# Minibinder designs against Vitreoscilla methylated-DNA--[protein]-cysteine S-methyltransferase

Target sequence: MTPTLTHYIHPVLGCLQLRFNDDVLIKVDLPYPHLYQEANASLPLIWQTQFDAYFTGRLQSFEGDILIQGSEHDRKVWQAMLNTPYGQTRTYGDVAKEIGSAAQAVGQACKRNPVPLIIPCHRIVGQHHIGGYSGGTGDDTLSIKHWLLEHERTHAS

Starting binder sequence: SRLERLEDEIFELILERAREAEDEESIERYANELADIFIERQGEPLVTSERDRFYLGIMLTNQIFLARQVPPEEAERIFRETMSKFLEMISQ

Predicted structure:
Amino acid sequence: MTPTLTHYIHPVLGCLQLRFNDDVLIKVDLPYPHLYQEANASLPLIWQTQFDAYFTGRLQSFEGDILIQGSEHDRKVWQAMLNTPYGQTRTYGDVAKEIGSAAQAVGQACKRNPVPLIIPCHRIVGQHHIGGYSGGTGDDTLSIKHWLLEHERTHAS
Amino acid sequence: SRLERLEDEIFELILERAREAEDEESIERYANELADIFIERQGEPLVTSERDRFYLGIMLTNQIFLARQVPPEEAERIFRETMSKFLEMISQ
Repeated sequence: MTPTLTHYIHPVLGCLQLRFNDDVLIKVDLPYPHLYQEANASLPLIWQTQFDAYFTGRLQSFEGDILIQGSEHDRKVWQAMLNTPYGQTRTYGDVAKEIGSAAQAVGQACKRNPVPLIIPCHRIVGQHHIGGYSGGTGDDTLSIKHWLLEHERTHAS
Repeated sequence: SRLERLEDEIFELILERAREAEDEESIERYANELADIFIERQGEPLVTSERDRFYLGIMLTNQIFLARQVPPEEAERIFRETMSKFLEMISQ
């Protein structure tokens, strides 16, 4: 069965792509640098409402039918992300200590997160987490990560 | 309106820059140039803070990147919706 592909348009981040299998969310692609794919359906209202609320500071965590597949290690890292409070951050090293892993392995599990934003990988940062990025060619998701962290910090109080 | 004409102008430049861009660095550079053009020509002070200017740059980067991947009609539809939401967001 072909997955349902839907869009959410954000005024700064652009076109977020959400994929569903049998009405269960399975993937979120942030727009830059992921390749655009044309939507074949409208975003379900329950998700539209949550994204609107999140991006206006009225929602701090997402709920819904989500299928997350990954190794035991991946799941431990992703759970640590979920346990990181809105508007706060943890380091890769701190998460690694908590779950008995290494910071590099935690970083790889963060990259494998199938539903960024919903599982808040943006809340896990390096030891020098305030090293925001200019428009350079390094990590191409740093502008989005910076925006999300500032958004949450502003609305956490 | 003046704003509608500016948005038309910016979108035409997005298409031109999308065709000219060679890499991600050039896309970001072009986006910042377009943000400066928008601010210079907006007439009404819509984008006034350094924060809002920075967000405009991010938005335009994503729009140029999108315009490289889709037909102009689709790129325009998304641009118009995105710009409308952006202006609403910064007016709050």

All structures and binding outcomes here are computed rather than measured.

## Around the target's Pro11–Val12 loop

The first design changes the binder's Met59 to Arg. Met59, in helix 3, only grazes the target's Pro11 and Val12. Predicted binding is unaffected. Arg59 rests against Val12, while the binder's Asn62 and Lys85 each lose a hydrogen bond to the target backbone and its Thr82 leaves Pro11. These shifts may offset one another, and the starting design stays the best so far.

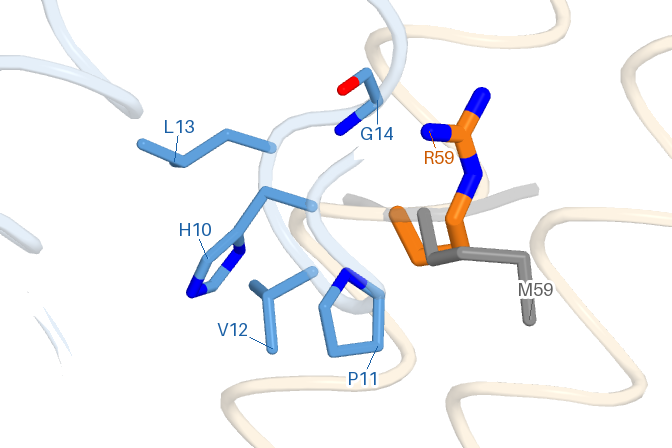
Met59 to Arg beside target residues His10 to Gly14, with the old side chain in gray, the new one in orange and the target's residues in blue. Throughout, dashed lines are the polar contacts of just the one model drawn; the discussion ignores those that don't recur across predictions.

The next design pairs Phe54 to Leu with Phe86 to Leu. Phe54, in helix 3, has no stable contact, and Phe86, in helix 4, lies against the target's Pro11 and Val12. In the predictions, the pair matches the best design so far and is not kept. Leu54 brushes the target's Leu142 and His146, and Leu86 barely reaches Pro11 and Val12. The binder's Ile58 gains contact with target Leu142 and Trp147, perhaps compensating for the lost ring.

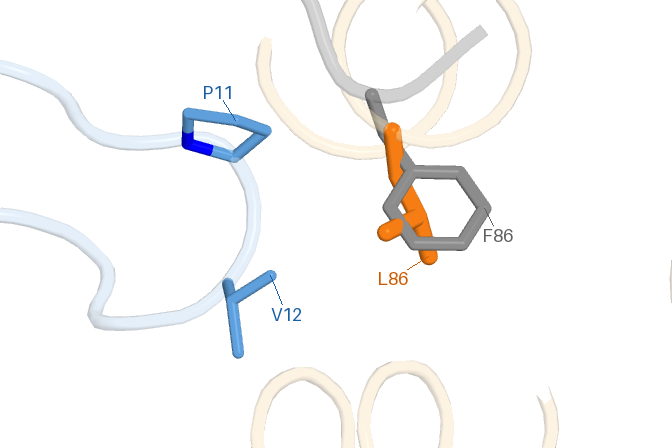
Phe86 to Leu, with the target's Pro11 and Val12.

## Along the target's Tyr32–Tyr36 stretch

Ile78 to Asn replaces a helix 4 residue that sits against the target's Tyr36. The variant is modelled as an equivalent binder and is set aside. Asn78 only skims the target's Ile9, and the binder's Glu81 loses its own contact with Ile9. The hydrophobic contact at position 78 seems dispensable, possibly because the binder's Leu66 and Val70 also cover Tyr36.

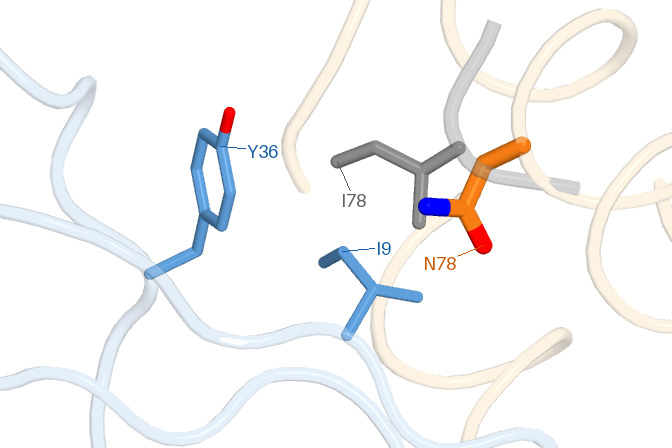
Ile78 to Asn, with the target's Ile9 and Tyr36.

Phe65 to Asp removes a helix 3 ring that leans on the target's Tyr32 and Pro33. The variant keeps its predicted affinity, and Phe65 stays for now. Asp65 reaches Tyr32 alone. Since a small charged side chain does as well, the ring probably adds little overall.

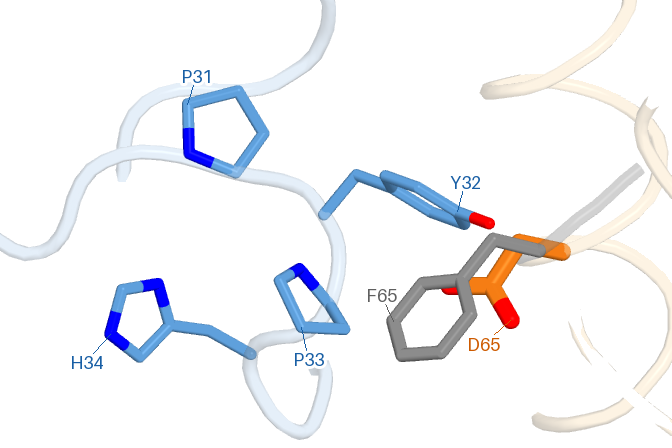
Phe65 to Asp, with target residues Pro31 to His34.

Glu25 to Asp and Gln69 to Asn each shorten a side chain by one carbon. Glu25, in helix 2, has no lasting contact, while Gln69, in helix 3, touches the target's Leu35 and hydrogen-bonds to its Tyr36 backbone. With both, the binder is predicted to bind about as tightly, and neither is retained. Neither new residue holds a contact, which suggests that the Gln69 hydrogen bond is not essential.

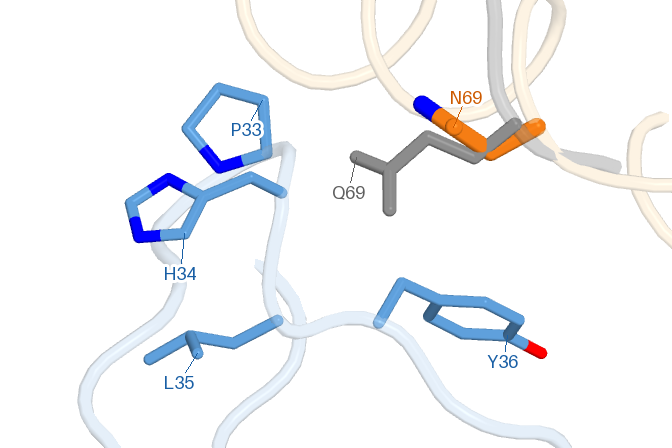
Gln69 to Asn, with target residues Pro33 to Tyr36.

## Contacts at Ile9, Pro11 and Glu38 of the target

Phe86 to Met again replaces the ring that covers the target's Pro11 and Val12. The computed result is unaltered binding, so Phe86 remains. Met86 holds only Pro11, and the binder's Ile58 picks up the target's Trp147. Together with the Leu variant, this suggests that position 86 accepts several hydrophobic shapes.

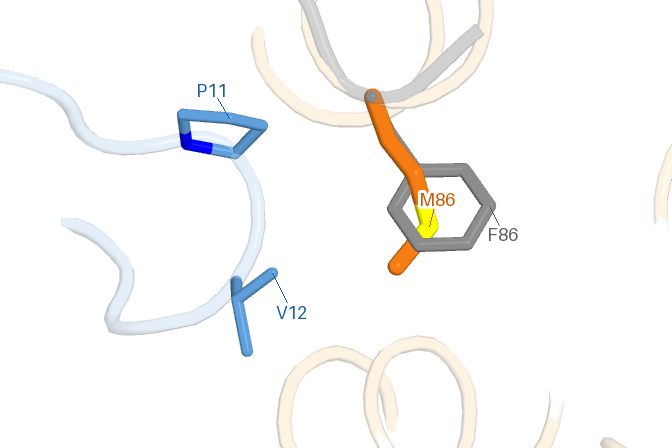
Phe86 to Met, with the target's Pro11 and Val12.

Here Met59 to Ala is examined with Glu74 to Gln. Met59 lightly touches the target's Pro11 and Val12, and Glu74, in helix 4, lies against the target's Tyr36 and hydrogen-bonds to it. Predicted binding is enhanced, and this becomes the best design so far. Ala59 fits against Val12, while Gln74 only brushes target Tyr36 and Glu38. The binder's Arg77 forms a salt bridge with Glu38, and its Ile58 meets target Trp147. Removing a negative charge near Glu38 may allow that salt bridge, though neither replacement is tested alone.

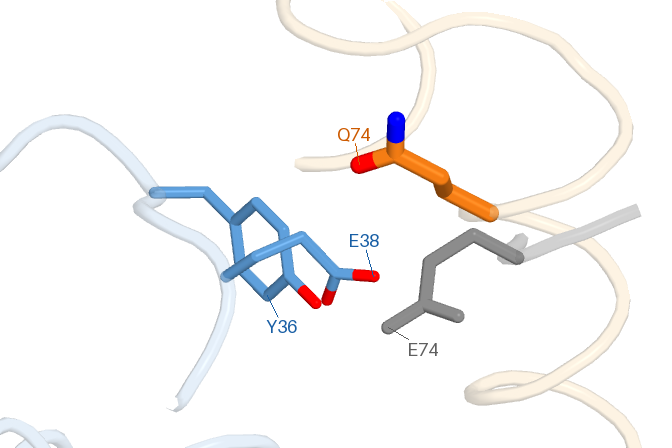
Glu74 to Gln, with the target's Tyr36 and Glu38.

Glu81 to Ile changes a helix 4 residue resting on the target's Ile9. Its predicted standing is level with the best design so far, and Glu81 stays. Ile81 keeps the Ile9 contact. The binder's Glu28 moves away from the like-charged target Asp140, but its Ile58 and Ala59 lose target Trp147 and Val12, respectively. A more hydrophobic partner for Ile9 seems to bring no net benefit.

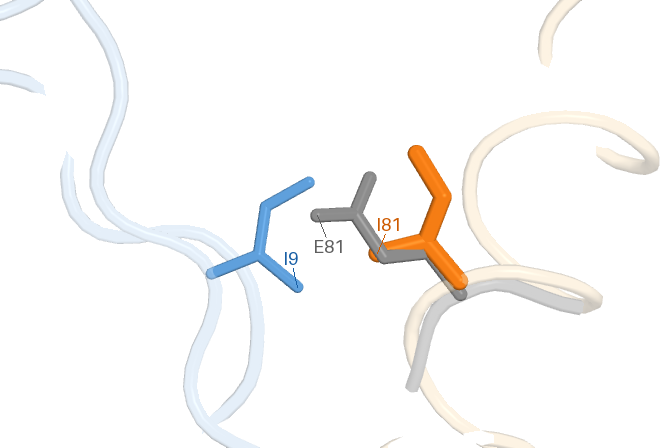
Glu81 to Ile, with the target's Ile9.

## Helix 3 and the target's Thr141–Thr154 region

Gly57 to Asp is combined with Glu81 to Leu. Gly57, in helix 3, is just within reach of the target's Leu142, and Glu81 contacts the target's Ile9. The variant is modelled as a severely compromised binder and is dropped. It has no reliable placement on the target, so no new contacts can be read. Since Ile is tolerated at 81, a charge crowded against hydrophobic Leu142 is a plausible cause, but Leu81 cannot be excluded.

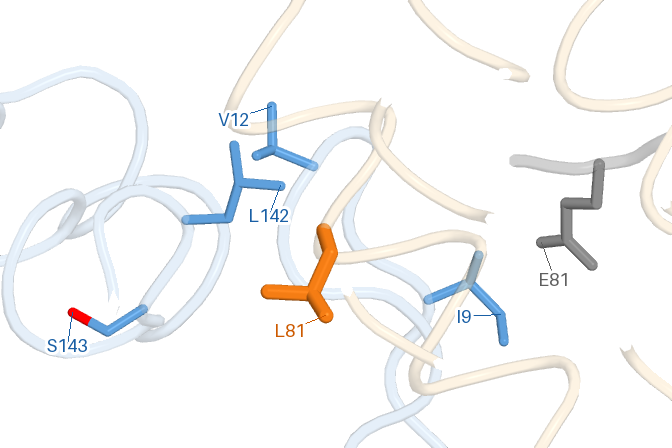
Glu81 to Leu, with the variant laid onto the earlier design's pose and the target's Ile9, Val12, Leu142 and Ser143 drawn.

Glu24 to Asp comes with Phe54 to Gln. In the best design so far, Glu24 of helix 2 touches and hydrogen-bonds to the target's Tyr32, close to the like-charged target Asp140. Phe54 now lies on the target's Thr141, Leu142 and His146. The variant keeps its predicted affinity and is not adopted. Asp24 hardly reaches Tyr32, Gln54 has no stable partner, and the binder's Ile58 and Phe65 lose target Trp147 and Pro31, respectively. These contacts may be minor, or relief of charge repulsion may offset their loss.

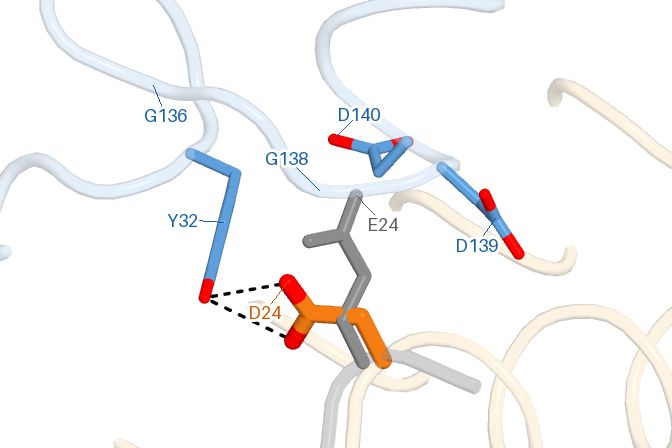
Glu24 to Asp, with the target's Tyr32, Asp139 and Asp140 among the residues drawn.

Arg51 to Leu is paired with Glu81 to Phe. Arg51, in helix 3, grazes the target's Thr154, and Glu81 sits on the target's Ile9. With these replacements, the binder is predicted to bind far less tightly, and both are discarded. The modelling finds no dependable arrangement of the complex. Both replacements trade a charge for a hydrophobic group, but the contacts do not explain which one matters or why.

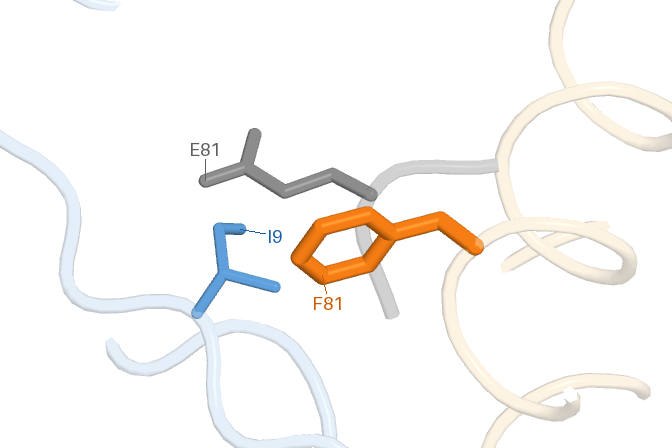
Glu81 to Phe, with the target's Ile9.

Tyr55 to Asn replaces a large helix 3 ring lying against the target's Val12 and Trp147. What it produces is tighter predicted binding, making this the best design so far. Asn55 keeps the Val12 contact and adds a hydrogen bond to Trp147. Elsewhere, the binder's Glu28 moves away from target Asp140, and its Lys85 loses a hydrogen bond to the target's Ile9 backbone. The short amide probably suits this spot because it can accept a hydrogen bond from the indole NH while taking up little room.

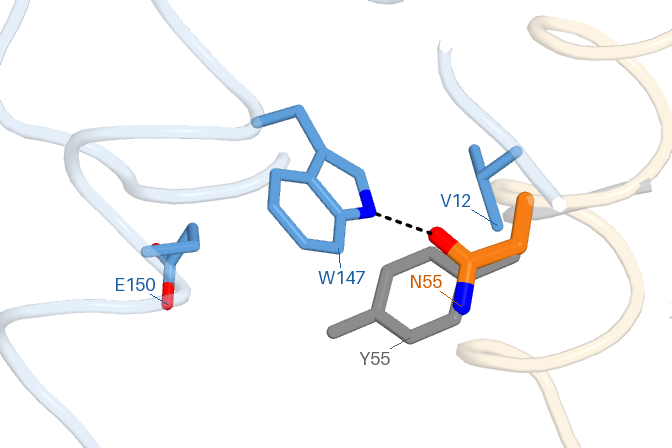
Tyr55 to Asn, with the target's Val12, Trp147 and Glu150.

Thr61 to Asn concerns a helix 3 residue that skims the target's Leu142. Predicted binding is essentially unchanged, and Thr61 stays. Asn61 makes only glancing contact with target Tyr32 and Leu142, so the position is probably peripheral.

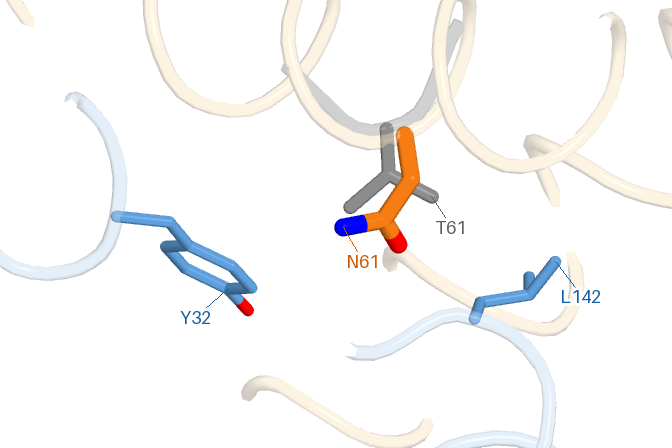
Thr61 to Asn, with the target's Tyr32 and Leu142.

Phe54 to Leu returns, now with Asn55 to Leu. Phe54 contacts the target's Thr141 and His146, while Asn55 touches target Val12 and hydrogen-bonds to Trp147. The pair is predicted to underperform the best design so far and is not kept. Leu54 just reaches target Leu142, and Leu55 holds Val12 but cannot form the hydrogen bond. The binder's Ile58 loses Trp147, although its Asn62 gains contact with target Leu13. Because Leu54 is tolerated in an earlier pair, losing Asn55 is the likelier cause.

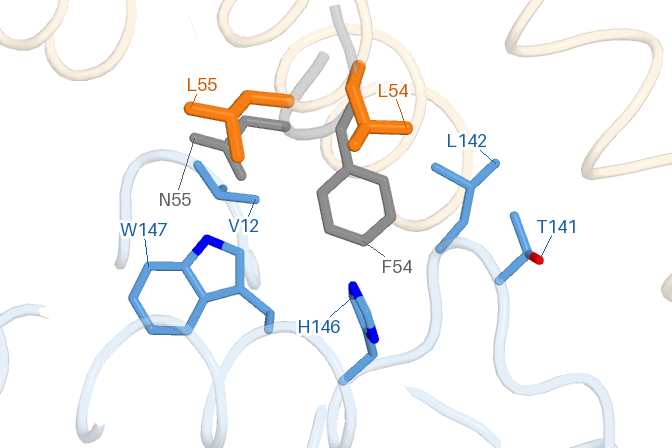
Asn55 to Leu and Phe54 to Leu, with the target's Val12, Thr141, Leu142, His146 and Trp147.

Asn55 to Gln and Glu81 to Arg alter the binder's partner for target Val12 and Trp147 and its partner for target Ile9, respectively. The variant behaves as a poorer binder in the predictions and is set aside. Gln55 keeps both the Val12 contact and the Trp147 hydrogen bond, and Arg81 still meets Ile9, so the contacts do not explain the decline. The longer amide may fit less comfortably, or the charge reversal at 81 may be responsible.

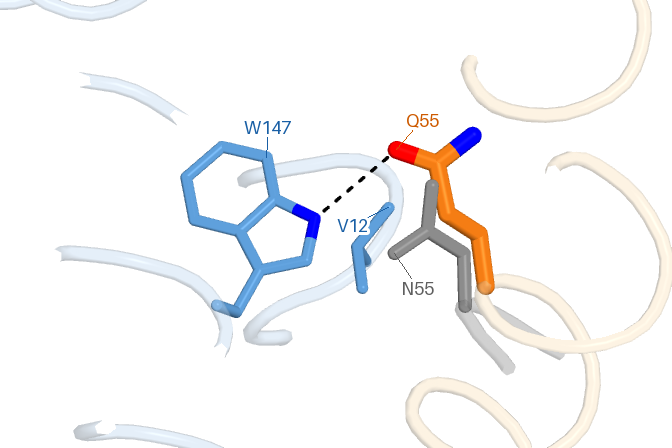
Asn55 to Gln, with the target's Val12 and Trp147.

## The target's Pro11 and Pro33

Phe65 to Asn is made together with Thr82 to Val. Phe65 lies on the target's Tyr32 and Pro33, and Thr82, in helix 4, only brushes the target's Ile9, His10 and Pro11. The variant gains predicted affinity and becomes the best design so far. Asn65 has no lasting contact, Val82 settles against Pro11, and the binder's Ile58 loses target Trp147. Swapping threonine's hydroxyl for a methyl plausibly suits the nonpolar proline ring, though the two replacements are not tested separately.

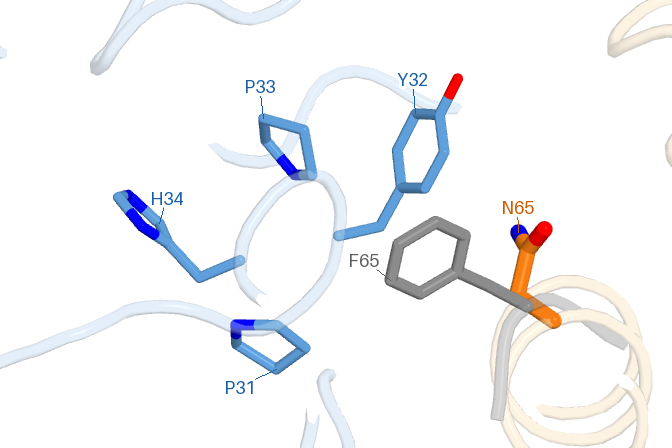
Phe65 to Asn, with target residues Pro31 to His34.

Asn55 to Ile is combined with Val82 to Trp. Asn55 touches the target's Val12 and hydrogen-bonds to its Trp147, while Val82 rests on target Pro11. With these replacements, the binder is expected to bind much less tightly, and neither is kept. Ile55 retains Val12 but loses the hydrogen bond. Trp82 stays on Pro11 and even hydrogen-bonds to its backbone. The missing bond to Trp147, the bulk of the new ring at 82, or both may account for the drop.

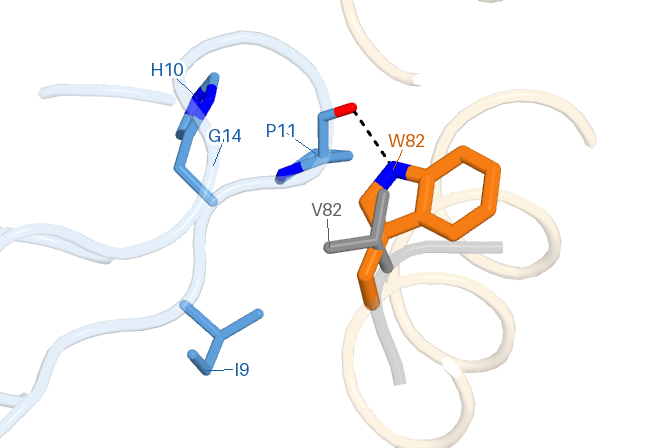
Val82 to Trp, with the target's Ile9, His10, Pro11 and Gly14.

## The resulting interface

The best design overall carries Tyr55 to Asn, Met59 to Ala, Phe65 to Asn, Glu74 to Gln and Thr82 to Val. It is predicted to bind far better than the starting design, and its interface is modelled with confidence.

Final binder sequence: SRLERLEDEIFELILERAREAEDEESIERYANELADIFIERQGEPLVTSERDRFNLGIALTNQINLARQVPPEQAERIFREVMSKFLEMISQ

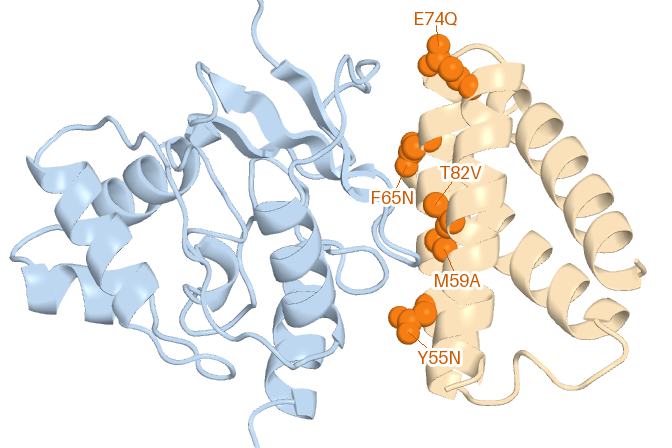
The whole final complex, with the target in pale blue, the binder in pale orange and the side chains that differ from the start as orange spheres.

## What the target wants from a binder

The predictions favor a binder that surrounds the target's Pro11–Val12 loop with nonpolar side chains, here Ile58, Val82, Phe86 and Met89, while the binder's Asn62 hydrogen-bonds to the backbone of target Val12 and Leu13. The binder's Glu81 and Lys85 cover target Ile9, and its Leu66, Gln69 and Val70 hold target Tyr36. Of these binder positions, 58, 62, 66, 70, 85 and 89 are never varied, so their importance is inferred from contacts alone.

The clearest preference is for a short amide, Asn, at binder position 55, hydrogen-bonded to the target's Trp147. Paired replacements also favor Ala at 59, Val at 82 and neutral Gln at 74, which joins the binder's Arg77 in engaging target Glu38. Binder positions 54, 65 and 86 do not appear to need aromatic rings.

The predictions argue against Leu, Ile or Gln at binder position 55, Asp at 57, Leu at 51, Trp at 82, and Leu, Phe or Arg at 81. Each appears only in a paired design, so the caution applies most firmly to the combinations tested.